# Reshaping a nanobody against a bacterial heme-degrading domain protein

The target is a heme-degrading domain-containing protein from bacteria, shown here as what may be a single domain.

Target sequence: MDAQVDMLLAQESKLQFSSFSFEDGVSVGLDLLDRARLDKLPVVVDVFAYGQQLFHAALPRSQADNGEWVARKRRTVLRFSHSSLYMGTYCKSIGMELDQKYYLPPCTYASQGGGFPILLRDGGVIGVVTVSGLAEEDDHALVVAALEAHLTKQQ

Its binding site is mostly helical. One stretch runs from A3 to K14, just after the loop residue M1, and another from E137 to E148, with L85 and T89 nearby.

The binder is a 118-residue nanobody, numbered sequentially rather than by an antibody scheme.

Starting design: QVQLVEYGGGSVQAGGYLRLSCVASGSTDSIYWMGWYRQAPGKERELVASIFSNGITYYADSVKGRFTISRDNAKNTVYLQMNSLKPEDTAVYYCAAVLGYLLRKDYWGQGTQVTVSS

A model of the two together, with the target as the first chain:
Amino acid sequence: MDAQVDMLLAQESKLQFSSFSFEDGVSVGLDLLDRARLDKLPVVVDVFAYGQQLFHAALPRSQADNGEWVARKRRTVLRFSHSSLYMGTYCKSIGMELDQKYYLPPCTYASQGGGFPILLRDGGVIGVVTVSGLAEEDDHALVVAALEAHLTKQQ
Amino acid sequence: QVQLVEYGGGSVQAGGYLRLSCVASGSTDSIYWMGWYRQAPGKERELVASIFSNGITYYADSVKGRFTISRDNAKNTVYLQMNSLKPEDTAVYYCAAVLGYLLRKDYWGQGTQVTVSS
């Protein structure tokens, strides 16, 4: 019963860029910030690409621990080339924890949603968009909404 | 609270065609993603085709160019047009749906048999 796993993979195939500039990273970050401010969400927003942080904002009532979760989610996405929600959902579908299946050091990687790869259609993963502060599915959904909106504008 | 029912299965000769439909009923606010799966005897269930609410589709390599998925959002219905059928397409075909952005629950139909004879 793995429709959610298959949907998350299809979502990654759907959300791919023909090109991704530093300005794209800042624009995605600003869109996430606007969305989070509108609903007064206590989140941290992060866009990381080409080996560096392109955008980072911590909104009121978010906590320093949210920044640690951003780092853990980013590590998962960069290591496995999948969204952090996909990795957690897949591991649950086979009855395992992420750390157990992949022999990871504890407390270093996240299996919770909110990190999503920045994918180039012909080039692979070049970065990660991350949100931390909500339930994992809501963190993931916020990232996806911003990516969908940005890709619609590029076309 | 969501029920999926598949229609249109049956028996057909190789080279023939069938059209499956999957009707969603119940408390459906918005169906984000729907997929058709198949399971042949002794094999694992596999995704054949899927469609997002905005019309973007996916097809397994084994069916590209022969199968077409489409949806009617007003009727909460997804269709699978299956052309140029081969005996290898024989399977129980299942419909699945994922609702909204909250990806916590998926729904499955009971399946419909498709048999393609040589």
């Amino acid at each position: 019963m793995d429709a959610q796993v298959d949907m998350l993979l299809a979502q990654e195939s759907k959300l791919q860029f023909s090109s991704f500039s530093f300005e794209d990273g800042v624009s995605v970050g600003l869109d996430l910030l606007d969305r989070a401010r509108l609903d007064k969400l206590p989140v941290v927003v992060d866009v990381f690409a080409y080996g560096q942080q392109l955008f980072h904002a911590a909104l009121p009532r978010s906590q320093a621990d949210n920044g640690e979760w951003v780092a853990r989610k980013r590590r998962t996405v960069l290591r496995f080339s999948h969204s952090s929600l996909y990795m957690g959902t897949y591991c649950k579908s086979i009855g395992m924890e992420l750390d157990q299946k992949y022999y990871l050091p504890p407390c270093t990687y996240a299996s919770q949603g909110g990190g999503f790869p920045i994918l180039l259609r012909d080039g692979g993963v070049i970065g990660v968009v991350t949100v931390s502060g909500l339930a994992e599915e809501d963190d993931h959904a916020l990232v996806v909404a911003a990516l969908e909106a940005h890709l619609t504008k590029q076309q | 609270q969501v029920q999926l029912v598949e229609y249109g299965g049956g028996s057909v000769q190789a080279g023939g065609y069938l059209r499956l439909s999957c009707v969603a009923s119940g408390s459906t606010d918005s169906i984000y993603w729907m997929g058709w799966y198949r399971q042949a005897p002794g094999k694992e269930r596999e995704l054949v085709a899927s469609i997002f609410s905005n019309g973007i589709t996916y097809y397994a390599d084994s069916v590209k160019g022969r199968f077409t998925i489409s949806r009617d959002n007003a009727k909460n219905t997804v269709y699978l047009q299956m052309n140029s059928l081969k005996p290898e397409d024989t399977a129980v075909y299942y419909c699945a749906a994922v609702l909204g952005y909250l990806l916590r629950k998926d729904y499955w139909g009971q399946g419909t048999q498709v048999t393609v004879s040589s």

Nothing here is measured in a lab: every structure and outcome is computed. Each variant is compared with the parent sequence, the best design up to that point.

## N54T

What does threonine do at this CDR2 position? N54T ranks lower. The binder's N54 only grazes target K14, yet the variant has no reliable pose, a change so faint a contact does not explain.

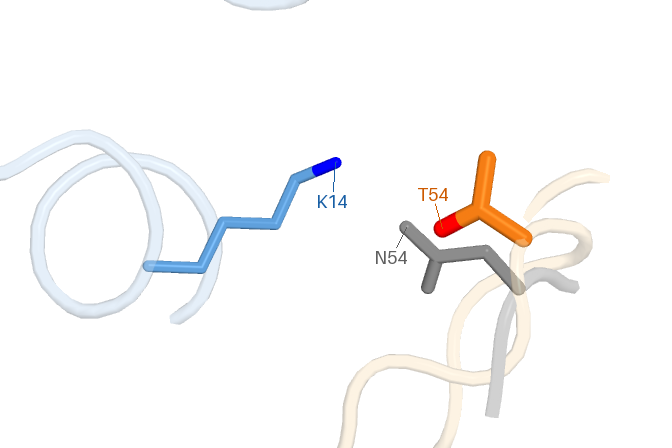
N54T beside target K14, with the old side chain gray, the new one orange and the target blue. Throughout, dashed lines are the polar contacts of just the one model drawn; the text counts only contacts that most of the models share.

## G100L/R104N

How does CDR3 take a pair of replacements? Predicted affinity rises, and G100L/R104N becomes the parent sequence. Neither G100 nor L100 holds a steady contact. R104 has a backbone hydrogen bond to target Q4 and lies against E137, whereas N104 just brushes Q4. Its neighbors take over: binder L103 meets E137, while K105 and D106 hydrogen-bond to Q4. Neither replacement can be credited alone.

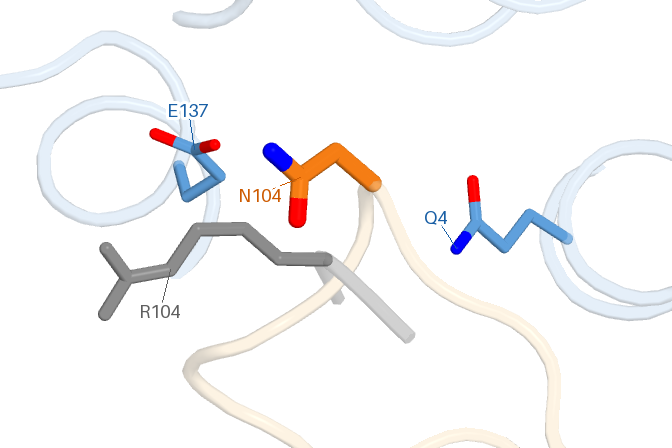
R104N with target Q4 and E137.

## F52M/N104H

What about methionine in CDR2 with histidine in CDR3? F52M/N104H ranks far lower, with no trustworthy pose. The binder's F52 spans target M7, A10, Q11 and K14, while N104 hardly reaches Q4. Losing the ring is a plausible cause, though the histidine may contribute.

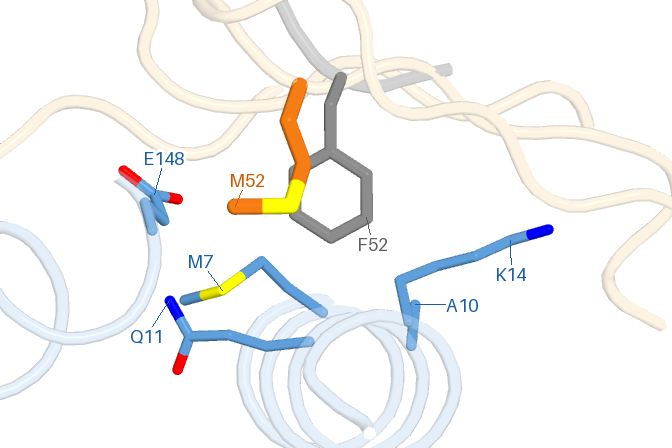
F52M with target M7, A10, Q11, K14 and E148.

## L103K/K105R

Does more positive charge suit CDR3? L103K/K105R is predicted to bind more weakly. Binder K103 forms a salt bridge with target D138 but gives up leucine's packing on E137 and backbone bond to Q4. R105 keeps its own backbone bond to Q4, while binder D106 loses one. The new charge pair apparently fails to cover the losses.

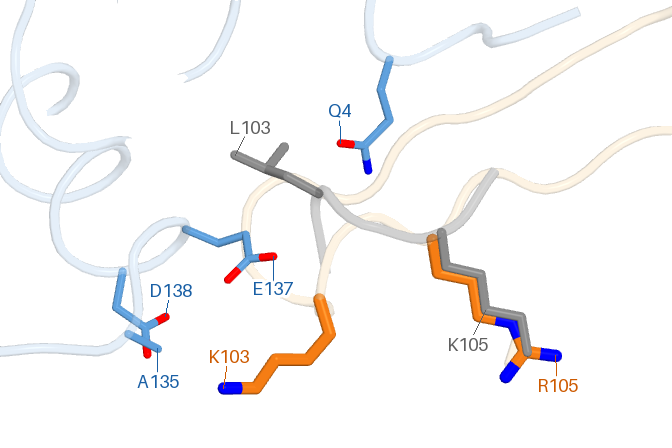
L103K/K105R near target Q4, E137 and D138, with the old binder laid onto the new pose.

## L103P/K105Y

And proline and tyrosine at the same positions? Predicted binding is sharply reduced for L103P/K105Y, and no dependable pose emerges. Both original residues hydrogen-bond to target Q4 through their backbones. Proline lacks an amide hydrogen and restricts the loop, which could disrupt that arrangement, but its effect is not separated from tyrosine's.

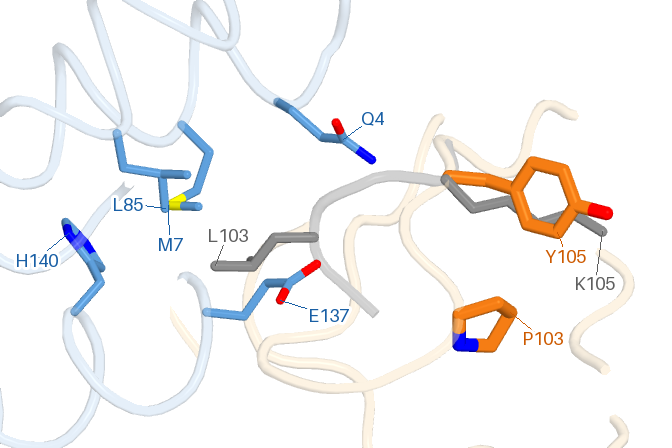
L103P/K105Y laid onto the earlier pose, near target Q4, M7, L85 and E137.

## D29F

Does an aromatic ring suit this CDR1 position? D29F ranks lower. Neither side chain touches the target steadily. Elsewhere, binder Y101 and W108 gain packing while D106 loses its hydrogen bond to target Q4, so any effect seems indirect.

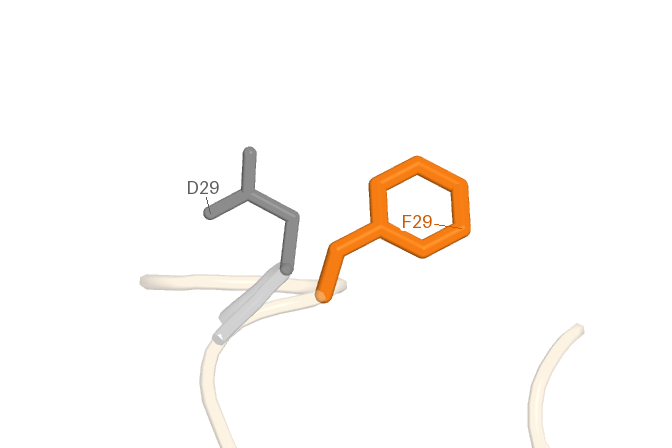
D29F, with no target residue close enough to draw.

## N104V

What does a small hydrophobic residue do here? Predicted affinity falls with N104V. Valine outdoes asparagine locally, bonding to target Q4 through its backbone and resting on E137. However, binder L103 leaves E137, and K105 and D106 lose their bonds to Q4. The loop as a whole may lose more than valine gains.

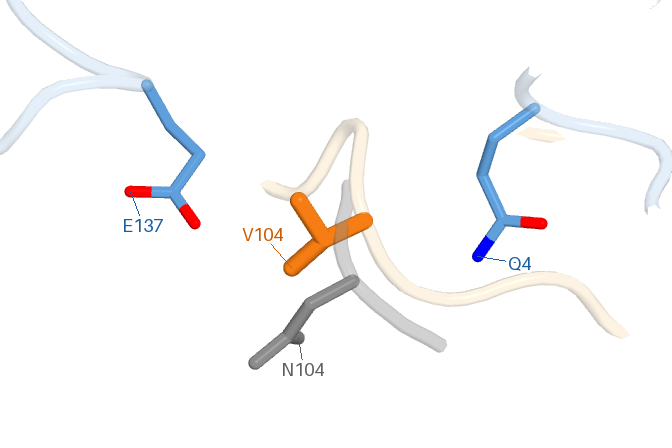
N104V with target Q4 and E137.

## Y58F

Does removing a CDR2 hydroxyl matter? Y58F ranks higher and is carried forward. Neither ring makes steady contact in this comparison. Binder Y101 now settles against target A141, but it does so in lower-ranking variants too, so the contacts leave the gain unexplained.

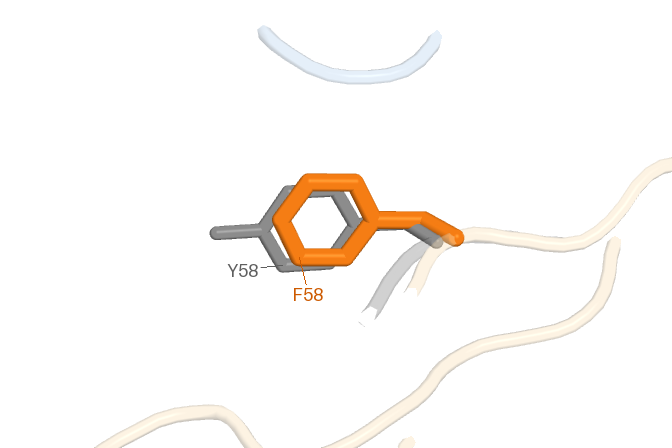
Y58F, with no target residue near enough to show.

## V98F/L103N/D106M

How do three CDR3 replacements fare together? V98F/L103N/D106M ranks far lower and cannot be placed with confidence. In the parent sequence, V98 fits against target A3, Q4 and M7, L103 against E136, and D106 hydrogen-bonds to the backbone from M1 to Q4. Crowding at 98 and lost bonds at 106 are both possible causes.

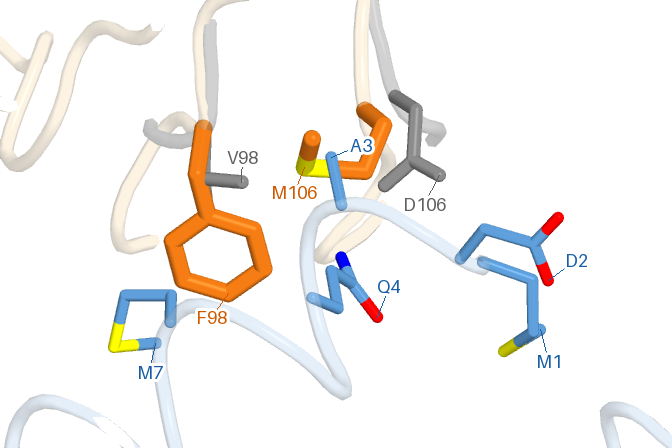
V98F and D106M laid onto the earlier pose, with target M1, D2, A3, Q4 and M7.

## D106P

What happens when position 106 changes alone? D106P is predicted to bind much more weakly. Proline still touches target A3 but makes none of aspartate's backbone bonds, and binder V98 and K105 lose their hold on Q4. The start of a helix exposes amide groups that favor a polar partner, which proline's rigid ring cannot supply.

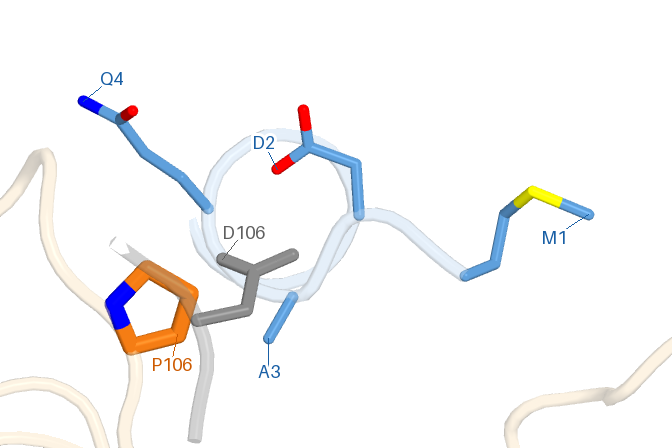
D106P with target M1, D2, A3 and Q4.

## F52S/L103I/D106G

What about serine, isoleucine and glycine across two loops? Predicted affinity falls steeply for F52S/L103I/D106G, leaving no credible pose. The variant removes both the ring covering target M7 to K14 and the carboxylate that bonds to the target's first residues, and it reshapes the side chain beside E136. The blame cannot be divided.

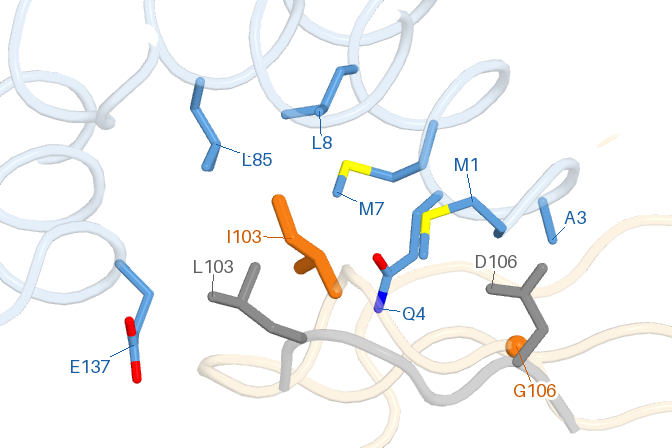
L103I and D106G laid onto the earlier pose, near target M1, A3, Q4 and E137.

## Y32P

How does proline fare in CDR1? Y32P ranks far lower. Binder Y32 lies on target M7 and hydrogen-bonds to Q11, and proline keeps neither contact. Binder K105 also loses its backbone bond to Q4. Tyrosine's reach and hydroxyl both seem useful here.

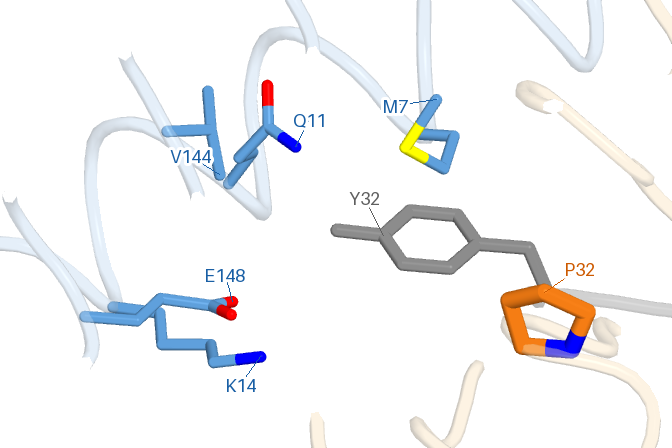
Y32P with target M7, Q11, K14 and E148.

## N104D

Does it matter if this amide becomes an acid? Predicted binding is reduced by N104D. Asparagine skims target M1 and Q4, and aspartate only Q4. The contacts explain little, although added negative charge may sit poorly near the target's D2 and E137.

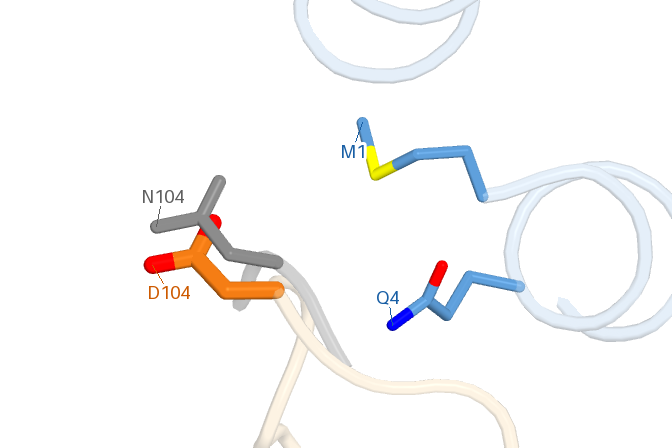
N104D with target M1 and Q4.

## Y101E

What does trading a CDR3 ring for an acid do? Y101E leaves predicted binding essentially unchanged, and the parent sequence stays. Tyrosine's packing on target A141 gives way to a glancing contact with E137, suggesting that this packing contributes little.

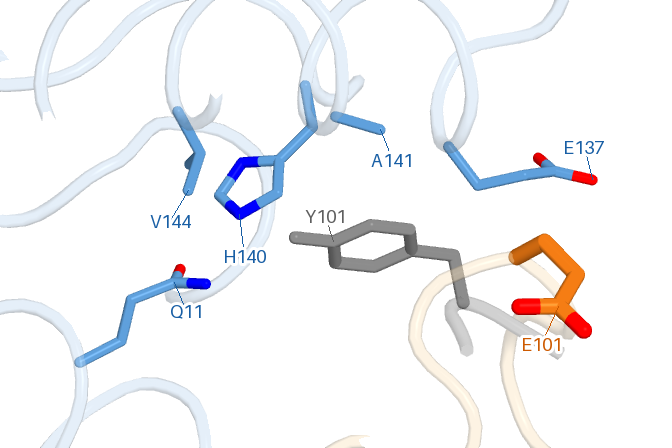
Y101E with target E137, H140, A141 and V144.

## Y32R

Can arginine stand in for the CDR1 tyrosine? Y32R is predicted to bind far more weakly. Arginine scarcely reaches target M7 and drops the bond to Q11. Binder F52 also slips off K14, despite a new salt bridge between binder R45 and target D2. Length and hydrogen-bond donors appear to be no substitute for the ring.

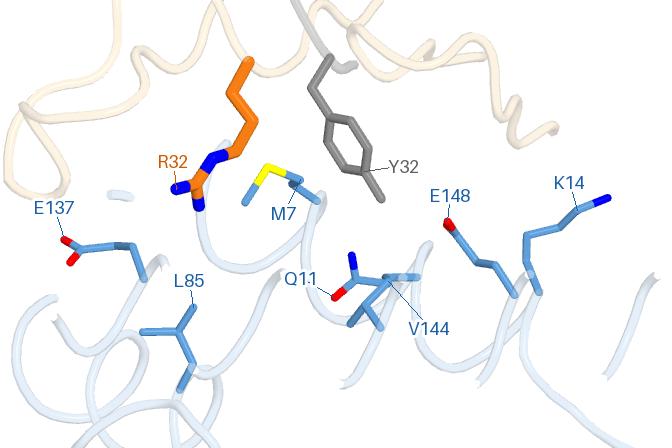
Y32R with target M7, Q11, K14 and E148.

## N54D

How does an acid behave in CDR2? Predicted binding is improved, and N54D joins the parent sequence. Asparagine's faint contact with target K14 becomes a salt bridge. Aspartate keeps nearly the same shape while adding a complementary charge, which the earlier threonine could not offer.

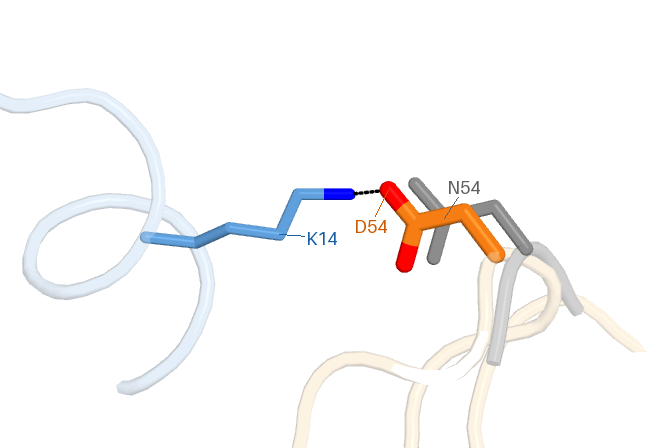
N54D with target K14.

## F52L

Is leucine a match for phenylalanine here? F52L ranks much lower. Leucine retains target A10 and K14 but loses M7 and Q11, and binder W108 leaves A3. This single replacement suggests that the ring's breadth matters beyond its hydrophobicity.

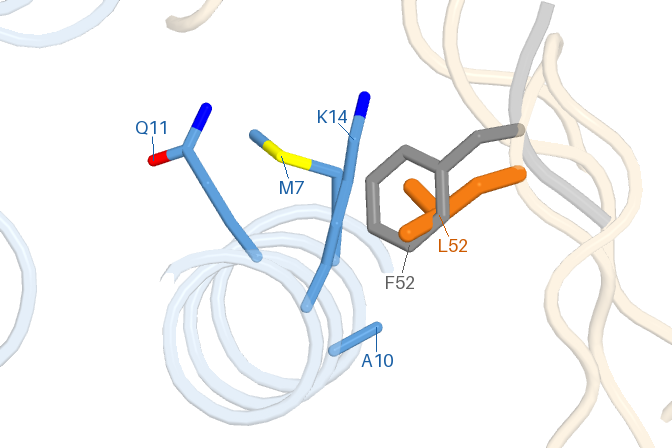
F52L with target M7, A10, Q11 and K14.

## D29F/N104F/D106S

What do two phenylalanines and a serine do together? D29F/N104F/D106S is predicted to bind more tightly and is kept. Binder F104 retains the backbone bond to target Q4 and adds packing against Q4, L8, L85 and E137. S106 gives up aspartate's bond to target A3 but removes a negative charge close to D2. F29 makes no steady contact, and binder Y101 gains a hydrogen bond to target E148. The new packing is an appealing explanation, especially as D29F alone ranked lower earlier, but no variant isolates it.

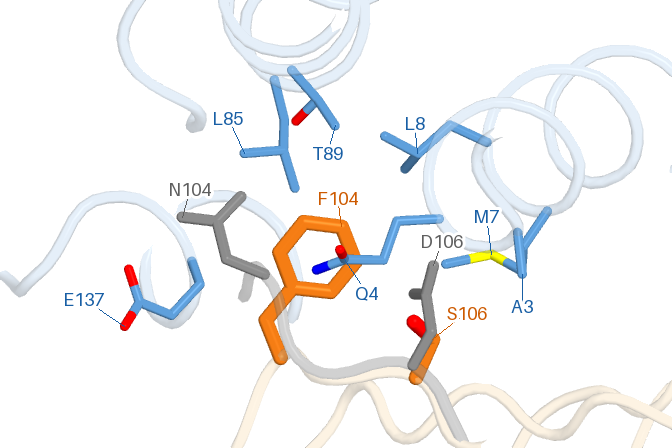
N104F and D106S near target A3, Q4, L8, L85 and E137, with the old binder laid onto the new pose.

## The resulting design

The best design carries D29F/N54D/Y58F/G100L/N104F/D106S. It ranks far above the start and has a confidently predicted interface, in which binder F58 now rests on target S13 and K14, and L100 on H140.

Final sequence: QVQLVEYGGGSVQAGGYLRLSCVASGSTFSIYWMGWYRQAPGKERELVASIFSDGITFYADSVKGRFTISRDNAKNTVYLQMNSLKPEDTAVYYCAAVLLYLLFKSYWGQGTQVTVSS

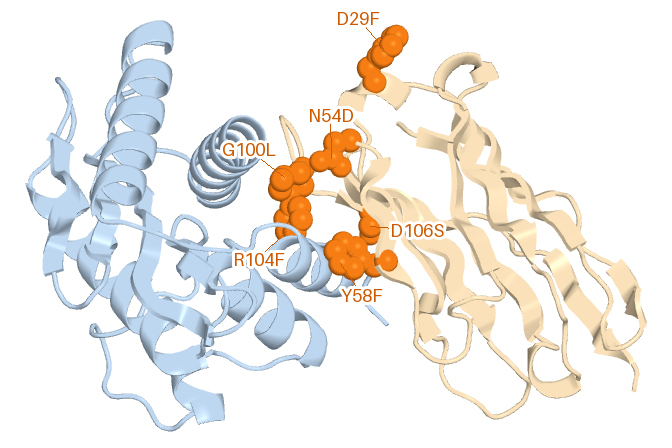
The final complex, with the target pale blue, the binder pale orange and changed side chains as orange spheres.

## What this target wants

The predictions favor a binder that covers the target's first helix with aromatic rings. Binder position 32 wants tyrosine, lying on target M7 and bonding to Q11, and position 52 wants phenylalanine across A10, Q11 and K14. An aspartate at 54 pairs with target K14, and phenylalanine is preferred to tyrosine at 58. Binder W33, Y37, L47 and V98 complete the cover over target A3 to M7, though none is tested alone.

In CDR3, the favored arrangement keeps a backbone bond to target Q4 and puts a large ring at 104, reaching L8 and L85, together with a small polar serine at 106. Position 101 seems more forgiving.

The predictions argue against replacing the rings at 32 and 52, proline at 106, valine or aspartate at 104, and threonine at 54. A new salt bridge is also no guarantee: the one to target K14 comes with a predicted gain, while those accompanied by lost packing and hydrogen bonds do not.